# An antibody on the loops of a phage tail protein

The surface this antibody Fv covers is a long, glycine-rich loop of a bacterial phage tail protein, together with the short helices and strands beside it.

Target sequence: MEPFIGQIMMFGGNFAPRGWAFCDGSLLPISSNTALFSLIGTIYGGDGRTTFALPDLRGRVPMHAGSGPGLTPRPIGQRSGTETNTLNVNHLPPHTHGVSIPSKEEGNADVPADNYVAGAGLDSFGTTTDSNMKTFQTLNTGGGQSVNNMQPYLCVSYIIALQGIYPSRN

Starting design: VH: EVQLVESGGGLVQPGGSLKLSCAASGFTFSTAHMHWVRQASGKGLEWVGRIRDERSNYATAYAASMRGRLTISRDDSKNTAFLQMNSLKSDDTAMYYCVIILNAELWQWGQGTLVTVSS VL: DIVMTQSPLSLSVTPGEPASISCRSSQSLVDEYGDNALEWYLQKPGQSPQPLIYLASLLQSGVPDRFSGSGSGTDFTLKIIRVEAEDAGTYYCMQFKGDTDTFGQGTRLEIK

Predicted starting complex, target first:
């Protein structure tokens, strides 16, 4: 069956059949592709005077353009998204780290460096709380590396028909 | 529907400045090249300048008669192009149009905005 | 800038007769694809310009086939094989080969 001009399809071969081109963002001359230009114009780029661009599906998934209910408007030709995400604190849920401060019941040192909190044989500790010591921070953890944002995928060719049946407009 | 709406025209004294806007809707603005064209009353068309799209690194070009006095810019997040004109002269009085070329069937001119440079 | 020169600057034609408008550029308009970077426009009285011909010879959608464009390099011609009353207005050629676009002076077509 002969395709519609501008029809996009998946193709298992590593070549574009006669009358088709890869969807690789190539600029095509208008003078030799006037039918396709009249259908897609400069939706995907080009100057609209000598050239226009094909869709570029290399590393991209297609979706239907428009405004679905409750969804962000996505005009035809729009491209967006990233292959990775770099997280920061704004991306994390609230979380905590447990801290256990080691202690000694009876002190045996007179300097704080490299030693532990110790009892002094006096009522130096309370059984209830009414204040906090100066706030301190734990050591950092986490490397700040990006995380993958790509689903498992298998690449096939996407091709667009340069020749074929001219589709009727509404 | 494709629309281009110019604004920002008006009366200005010689040597003054004016910034025109072209608000676009109904098409993918970020891949379109935008042109400015003017026409003085009873005179022919004069191309003023152009700004290309992001793929072309927003390259600009200006008519020789206007070079050095104009800056064309765009904000793709607002679908708007701008023409900043400085050191205006009386012979800059004209109707100013923004223009795009979407395909062979959709040459879109705005309605124009009038700039009058008069002492 | 590439200078575009039109002739004649004014033309008066009887309905049903042919009309021919010449456009000459100061430099070749042949681009890297072998195409001529030239357009023709018609501005009817009180209206915005409308495109007629692109790439020197290709008819815009909706333009009657009595219009044709020809030429290459530096010399271009717009022809109307049978002029009709609705064809009145000013015809412009425009080049876009260089970094700047330029219009011709315009050719005013009147119907007798």
């Amino acid at each position: 069956m002969e395709p519609f001009i501008g029809q996009i399809m998946m193709f298992g071969g590593n070549f574009a059949p006669r009358g088709w081109a890869f969807c690789d963002g190539s600029l095509l001359p208008i003078s030799s592709n006037t039918a396709l230009f009249s259908l897609i114009g400069t939706i995907y780029g080009g100057d609209g005077r000598t050239t226009f661009a094909l869709p570029d599906l290399r590393g991209r998934v297609p979706m239907h353009a428009g405004s679905g209910p409750g969804l962000t408007p996505r005009p035809i030709g729009q491209r967006s998204g990233t292959e990775t995400n770099t997280l920061n604190v704004n991306h994390l849920p609230p979380h905590t780290h447990g801290v256990s401060i080691p202690s000694k019941e009876e002190g045996n040192a007179d300097v704080p460096a490299d030693n532990y909190v110790a009892g002094a044989g006096l009522d130096s500790f309370g059984t209830t709380t009414d204040s906090n010591m100066k706030t301190f921070q734990t050591l950092n953890t986490g490397g700040g590396q990006s995380v993958n944002n790509m689903q498992p995928y298998l690449c096939v060719s996407y091709i667009i028909a340069l020749q074929g049946i001219y589709p009727s407009r509404n | 529907e494709v629309q281009l709406v110019e604004s920002g025209g008006g009366l200005v004294q010689p040597g003054g400045s004016l910034k025109l806007s072209c608000a676009a809707s109904g098409f993918t603005f970020s891949t379109a090249h935008m042109h400015w064209v003017r026409q003085a009353s009873g005179k022919g068309l004069e191309w003023v300048g152009r700004i290309r799209d992001e793929r072309s690194n927003y390259a600009t070009a200006y008519a020789a008669s206007m070079r050095g006095r104009l800056t064309i810019s765009r904000d793709d997040s607002k679908n708007t192009a701008f023409l900043q004109m400085n050191s205006l002269k009386s012979d800059d009085t004209a109707m100013y149009y923004c223009v795009i070329i979407l395909n062979a069937e959709l040459w879109q001119w705005g309605q124009g905005t009038l700039v009058t440079v008069s002492s | 800038d590439i200078v575009m020169t039109q002739s004649p600057l004014s033309l008066s034609v009887t309905p049903g007769e042919p009309a021919s408008i010449s456009c000459r550029s100061s430099q070749s308009l042949v681009d890297e694809y072998g195409d001529n970077a030239l357009e023709w426009y018609l501005q009817k009285p009180g209206q915005s310009p409308q495109p007629l011909i692109y790439l020197a010879s290709l008819l815009q959608s909706g333009v009657p086939d009595r219009f044709s464009g020809s030429g290459s390099g530096t010399d271009f011609t717009l022809k109307i094989i049978r002029v009709e009353a609705e064809d009145a207005g000013t015809y412009y050629c425009m080049q876009f080969k260089g970094d700047t676009d330029t219009f011709g002076q315009g050719t005013r077509l009147e119907i007798k």

H: and L: mark the antibody's heavy and light chains, each numbered sequentially, and residues without a prefix belong to the target. Every structure and outcome here comes from computational prediction, with nothing measured at the bench. Each step applies one or more swaps to the template, the best design so far, and is compared with it.

At the start, the heavy chain lies along the loop from T42 to R49. The light chain covers P29 to S31 and forms salt bridges to R49 through L:E39 and L:D101.

## Around R49 and across both chains

Step 1, L:F96I, is predicted to be neutral. The CDR-L3 phenylalanine rests against R49 and T50, while isoleucine keeps only R49. A smaller hydrophobic side chain seems sufficient here, but the template stays unchanged.

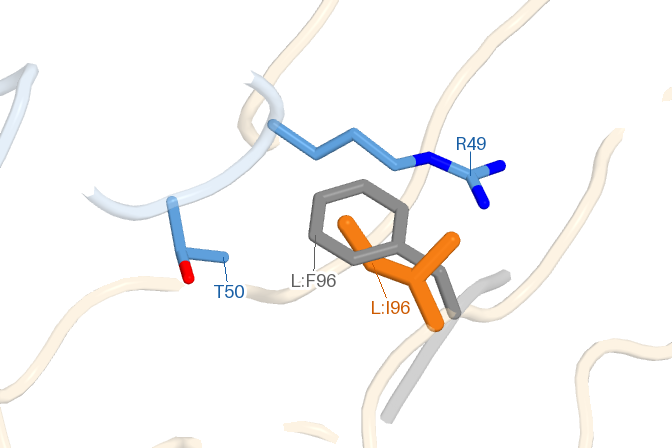
The L:F96I swap beside R49 and T50, with the old side chain gray, the new one orange and target residues blue. Dashes in these pictures mark polar contacts in a single prediction; only those that persist from model to model count as bonds in the text.

Step 2, H:T28I + H:L102Y + L:L55Y, scores far below the template. H:T28 had hydrogen-bonded to the I76 backbone, which an isoleucine side chain cannot do. H:L102 had bonded to T42 through its own backbone, and L:L55 had covered I30 and S31. The variant cannot be placed reliably on the target, so its new contacts are unknown and no single swap can be blamed.

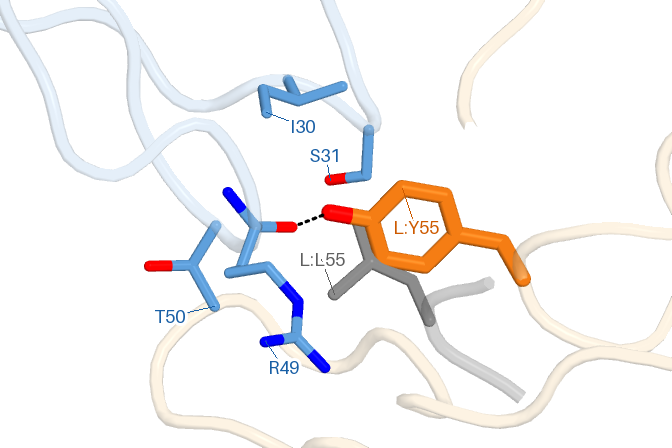
L:L55Y with I30, S31, R49 and T50.

In step 3, H:R55V + L:D31I + L:M94F, the predicted effect is strongly negative. Valine removes an arginine that bonded to the G25 backbone and leaned on L27. L:D31 and L:M94 had only grazed T50 and R49, respectively. With the variant's position uncertain, lost contacts cannot be told apart from a poor fit of the new hydrophobic groups.

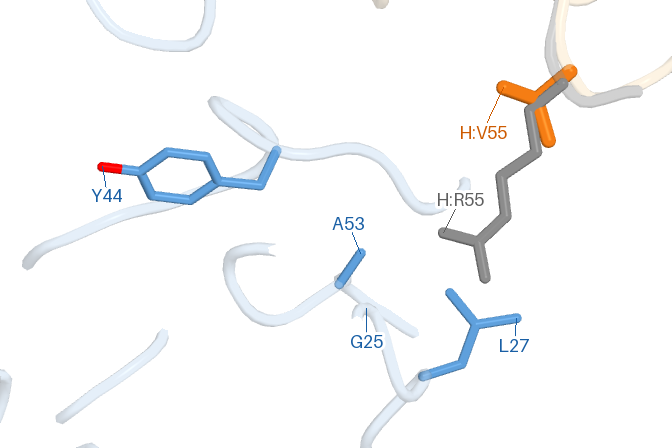
H:R55V with G25, L27, Y44 and A53.

Step 4, L:Y54L + L:F96Q + L:D101Y, is predicted to diminish binding sharply, and no dependable complex emerges. The swaps replace a framework tyrosine lying on I30, put a polar group where phenylalanine met R49 and T50, and remove an acidic partner of R49. Losing that salt bridge is a plausible cause, though it is not tested alone.

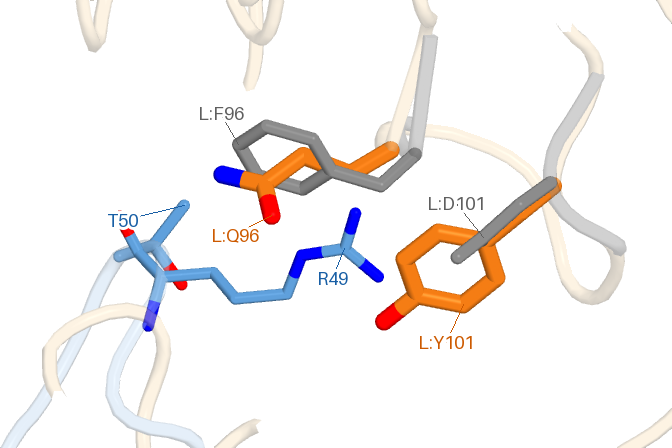
L:F96Q and L:D101Y near R49 and T50, with the variant overlaid on the earlier design's pose.

With step 5, H:R55F + H:I101L + L:D35S, the modelled interface deteriorates badly. Previously H:R55 bonded to G25, H:I101 lay against G48 and R49, and L:D35 bonded to S31. Phenylalanine cannot form arginine's hydrogen bond, and serine has less reach than aspartate, but the new arrangement is too uncertain to show what matters.

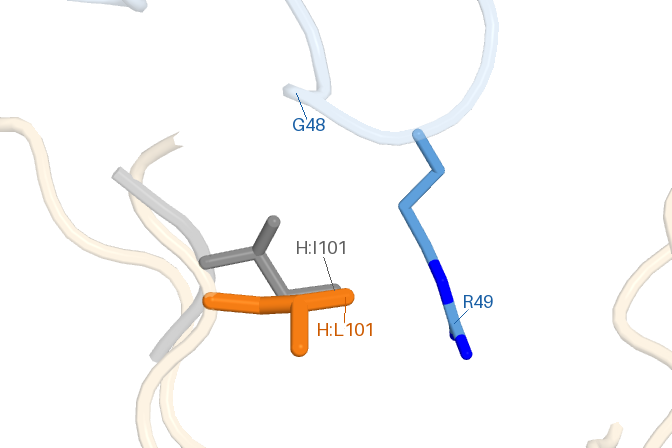
H:I101L beside G48 and R49.

## The F37 helix and the edges of the site

Step 6, H:N103F, is predicted to be deleterious. This CDR-H3 asparagine sits just within reach of F37 and G41, and with phenylalanine the antibody has no well-defined placement. Since the swap stands alone, we can infer that a large, nonpolar ring suits this spot poorly, despite the aromatic neighbour.

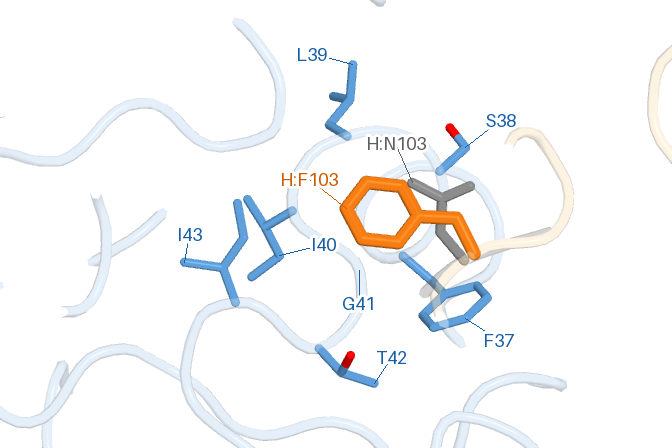
H:N103F beside the target stretch from F37 to I43.

Step 7, H:T28H + H:A104Q + L:L55T, scores below the template, again without a trustworthy placement. It alters the threonine bonded to I76, enlarges the alanine resting on F37, and shortens the leucine covering I30 and S31. Both hydrophobic contact points become more polar, which may contribute.

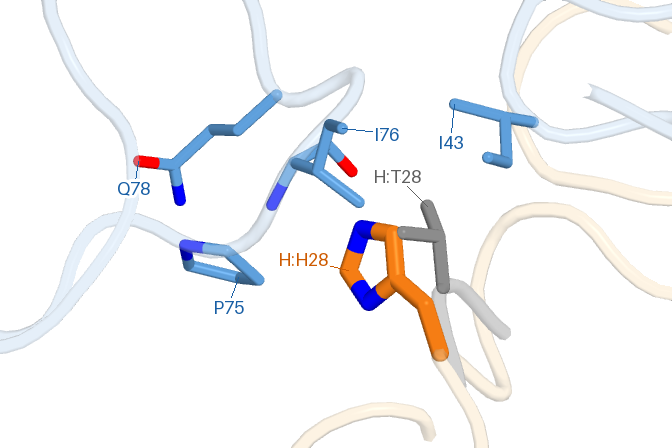
H:T28H with I43, P75, I76 and Q78.

For step 8, L:D31G, the predicted effect is negligible. The CDR-L1 aspartate only brushed T50, and glycine makes no lasting contact. Elsewhere, H:T28 trades its I76 hydrogen bond for packing, H:T31 shifts its bond from I43 to T42, and H:R55 loses its bond to G25. The aspartate appears dispensable, but the swap is not kept.

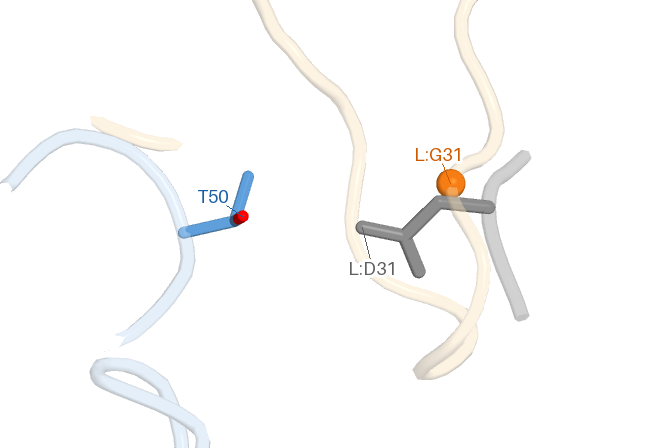
L:D31G near T50.

Step 9, H:R52F + H:S56N, is predicted to be highly deleterious. Neither CDR-H2 residue had a steady hold on the target, and the variant cannot be positioned with confidence. The contacts do not explain this result, although a change in the loop's own shape is possible.

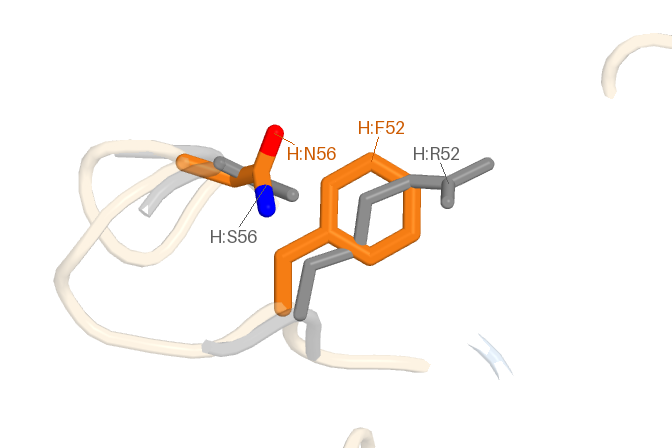
H:R52F and H:S56N, overlaid on the earlier design's pose, with no target residue close enough to draw.

## The heavy chain along G41 and T42

Step 10, H:D53N + H:L102S, is predicted to boost binding. H:D53 had no stable contact, whereas asparagine bonds to the T42 backbone. An amide can donate a hydrogen bond to a backbone carbonyl, which a charged aspartate cannot. Serine loses leucine's backbone bonds to T42 in this model and only skims F37, G41 and T42.

Nearby, H:H33 gains a bond to G46 and H:T31 shifts its bond to T42, while the bonds to I76 and G25 disappear. Similar shifts were neutral in step 8, so the new asparagine bond is an attractive explanation, though the swaps are not separated. Both enter the template.

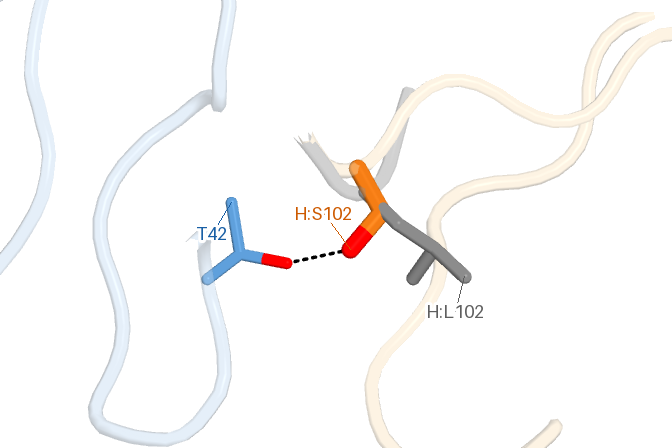
H:L102S beside T42.

Step 11, H:I101V + H:S102Y + L:L55H, scores level with the template and is set aside. Valine meets G48 as well as the R49 that isoleucine touched, and tyrosine reaches I43. Histidine keeps I30 and S31, exchanging leucine's T50 contact for a bond to the R49 backbone. These gains may be offset by H:N103 losing G41 and L:F96 losing T50. Tyrosine at H:102, also present in step 2, can evidently be accommodated in this setting.

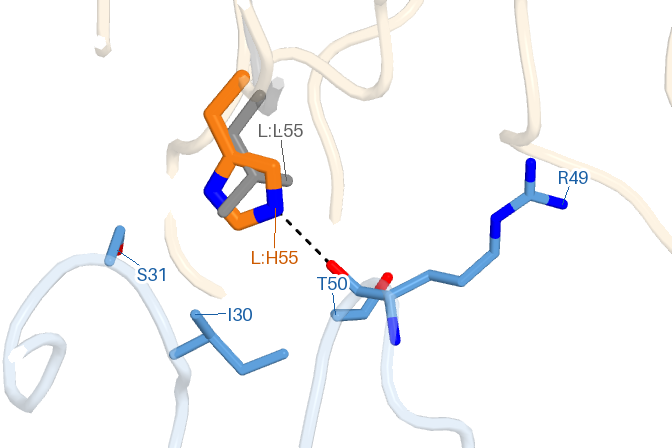
L:L55H with I30, S31, R49 and T50.

Step 12, H:R52N + H:N103S + H:E105N, is predicted to be neutral, so the template stands. H:52 gives up a faint contact with D47. H:N103, which now meets F37 and G41 and bonds to the S38 backbone, becomes a serine that simply rests on S38. H:105 loses its salt bridge to R169 and just reaches S38 and Y166. That bridge therefore seems inessential, unless another swap compensates.

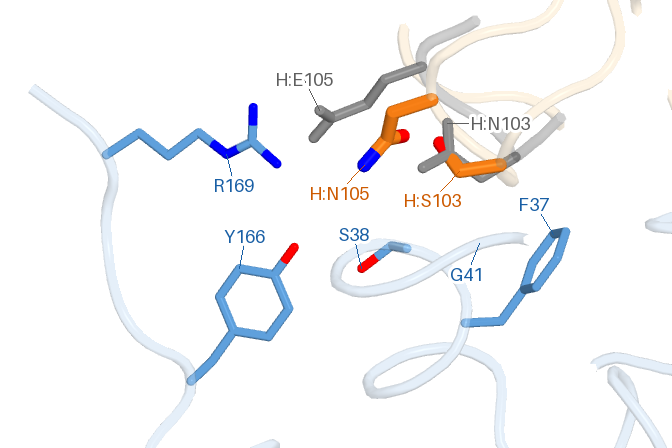
H:N103S and H:E105N with F37, S38, G41, Y166 and R169.

## The loop from Y44 to R49

With step 13, H:R55A, the modelled interface improves, and the swap is carried forward. In the template, the arginine bonds to the Y44 backbone and lies against Y44, G45 and R79, bringing like charges together. Alanine keeps the Y44 packing without that charge. H:R52 also settles against D47 and H:A104 against F37, while H:N103 loses G41.

Relief of repulsion from R79 is a reasonable inference. Valine and phenylalanine also removed the charge in steps 3 and 5, but they are larger and came with other swaps on an earlier template.

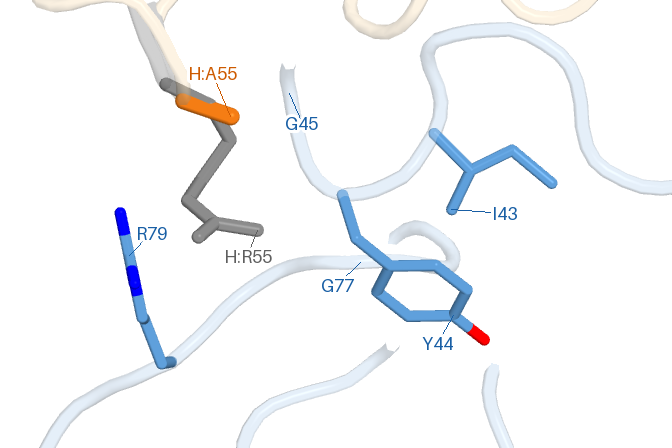
H:R55A with I43, Y44, G45, G77 and R79.

Step 14, H:H33N + H:I101L + H:S102H, scores above the template and replaces it. At H:33, asparagine gives up histidine's packing on T42 and D47 but bonds to the backbone of D47 as well as G46. Leucine covers G48 in addition to R49. H:102 keeps the backbone bonds to T42 that serine has regained in the template, while its new histidine adds a further bond to T42 and lies across G41 to I43.

H:S56 also gains a bond to G46, although H:A104 loosens from F37 and L:L58 from S31. Polar groups matched to the loop's exposed backbone probably help, but the credit belongs to the set. H:I101L also appeared in step 5, a reminder that a combination's result is no verdict on each member.

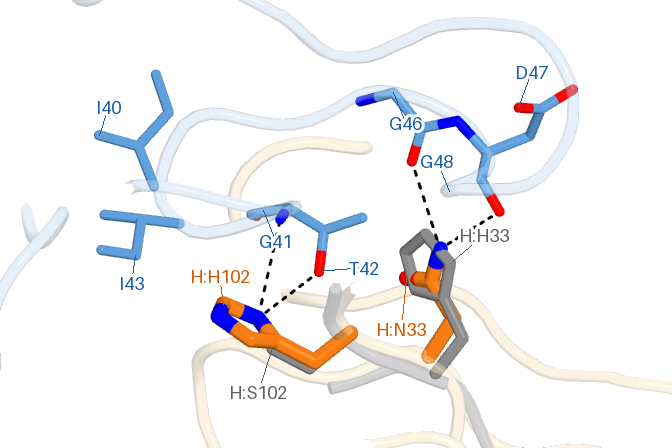
H:S102H and H:H33N along the target stretch from I40 to G48.

In step 15, H:R52F + H:L101I + H:A104P, the predicted effect is severely negative, and the complex is poorly defined. Phenylalanine removes a positive charge beside D47, isoleucine replaces the leucine on G48 and R49, and proline may constrain CDR-H3 near F37. Isoleucine served in earlier templates, so suspicion falls more on the other swaps.

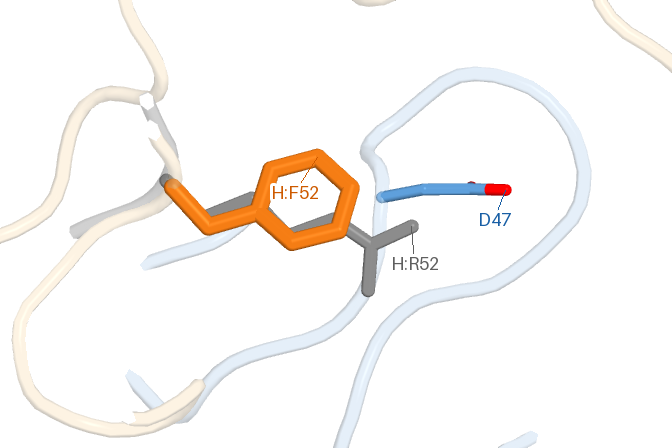
H:R52F near D47, with the variant overlaid on the earlier design's pose.

Step 16, H:R52L + H:A55K, is predicted to diminish binding greatly. Leucine loses arginine's contact with D47. H:A55 had touched Y44 and bonded to R79 through its backbone, whereas lysine stretches along Y44, G45 and R79 and bonds to the G77 backbone. Returning a positive charge beside R79 may outweigh those added contacts, consistent with step 13, but H:R52L could also be responsible.

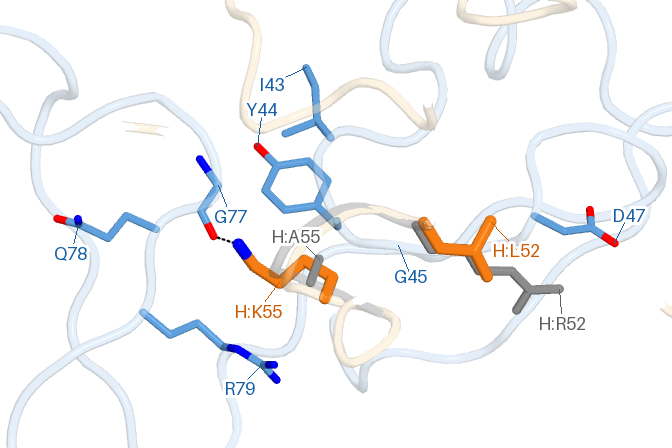
H:A55K and H:R52L with I43, Y44, G45, D47, G77, Q78 and R79.

Step 17, H:S56K + H:L101H, scores far below the template. Lysine loses serine's bond to the G46 backbone and hardly reaches that residue. Histidine touches and bonds to R49 but gives up leucine's contact with G48. H:A55 also leaves Y44, while L:L55 and L:F96 pick up T50. The bulkier side chains may disturb the close fit against this glycine-rich loop.

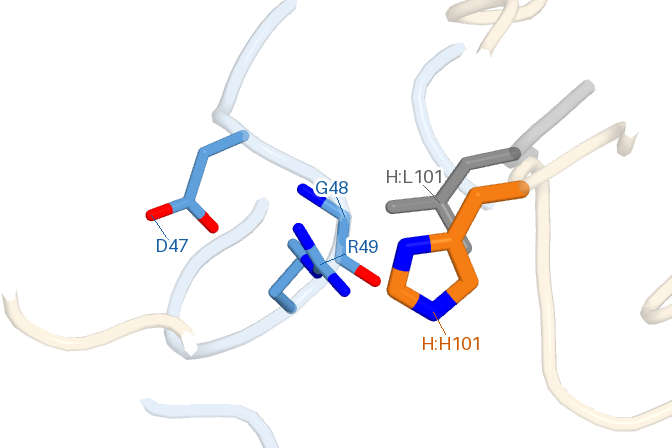
H:L101H with D47, G48 and R49.

## The interface as a whole

The best design is the template from step 14, carrying H:H33N + H:D53N + H:R55A + H:I101L + H:L102H with an unchanged light chain. It scores far above the starting design, and its predicted interface is moderately confident.

Final design: VH: EVQLVESGGGLVQPGGSLKLSCAASGFTFSTANMHWVRQASGKGLEWVGRIRNEASNYATAYAASMRGRLTISRDDSKNTAFLQMNSLKSDDTAMYYCVILHNAELWQWGQGTLVTVSS VL: DIVMTQSPLSLSVTPGEPASISCRSSQSLVDEYGDNALEWYLQKPGQSPQPLIYLASLLQSGVPDRFSGSGSGTDFTLKIIRVEAEDAGTYYCMQFKGDTDTFGQGTRLEIK

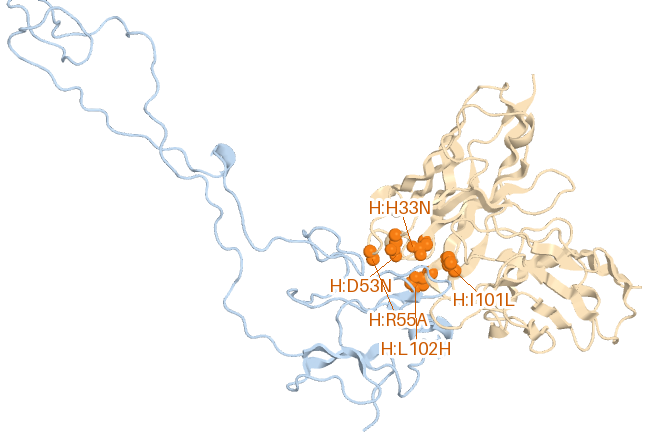
The whole final complex, with the target pale blue, the antibody pale orange and side chains that differ from the start shown as orange spheres.

The predictions favor a binder that hydrogen-bonds to the target's loop from T42 to D47. Compact polar residues do this at H:N33, H:N53 and H:S56, with H:H102 adding both bonds and packing. They favor a small, uncharged residue at H:55, beside Y44 and R79, and an aliphatic one at H:101, over G48 and R49. In the best design, R49 retains its acidic partners L:E39 and L:D101, while L:Y33, L:D35 and L:L55 cover P29 to S31. There appears to be more freedom at L:31, L:96 and H:105.

The clearest things to avoid are a long, positive side chain near R79 and phenylalanine at H:103. Hydrophobic replacements at H:52, larger residues at H:56 or H:104, and loss of an acid beside R49 also accompany poorer predictions, though each is seen only in combination with other swaps.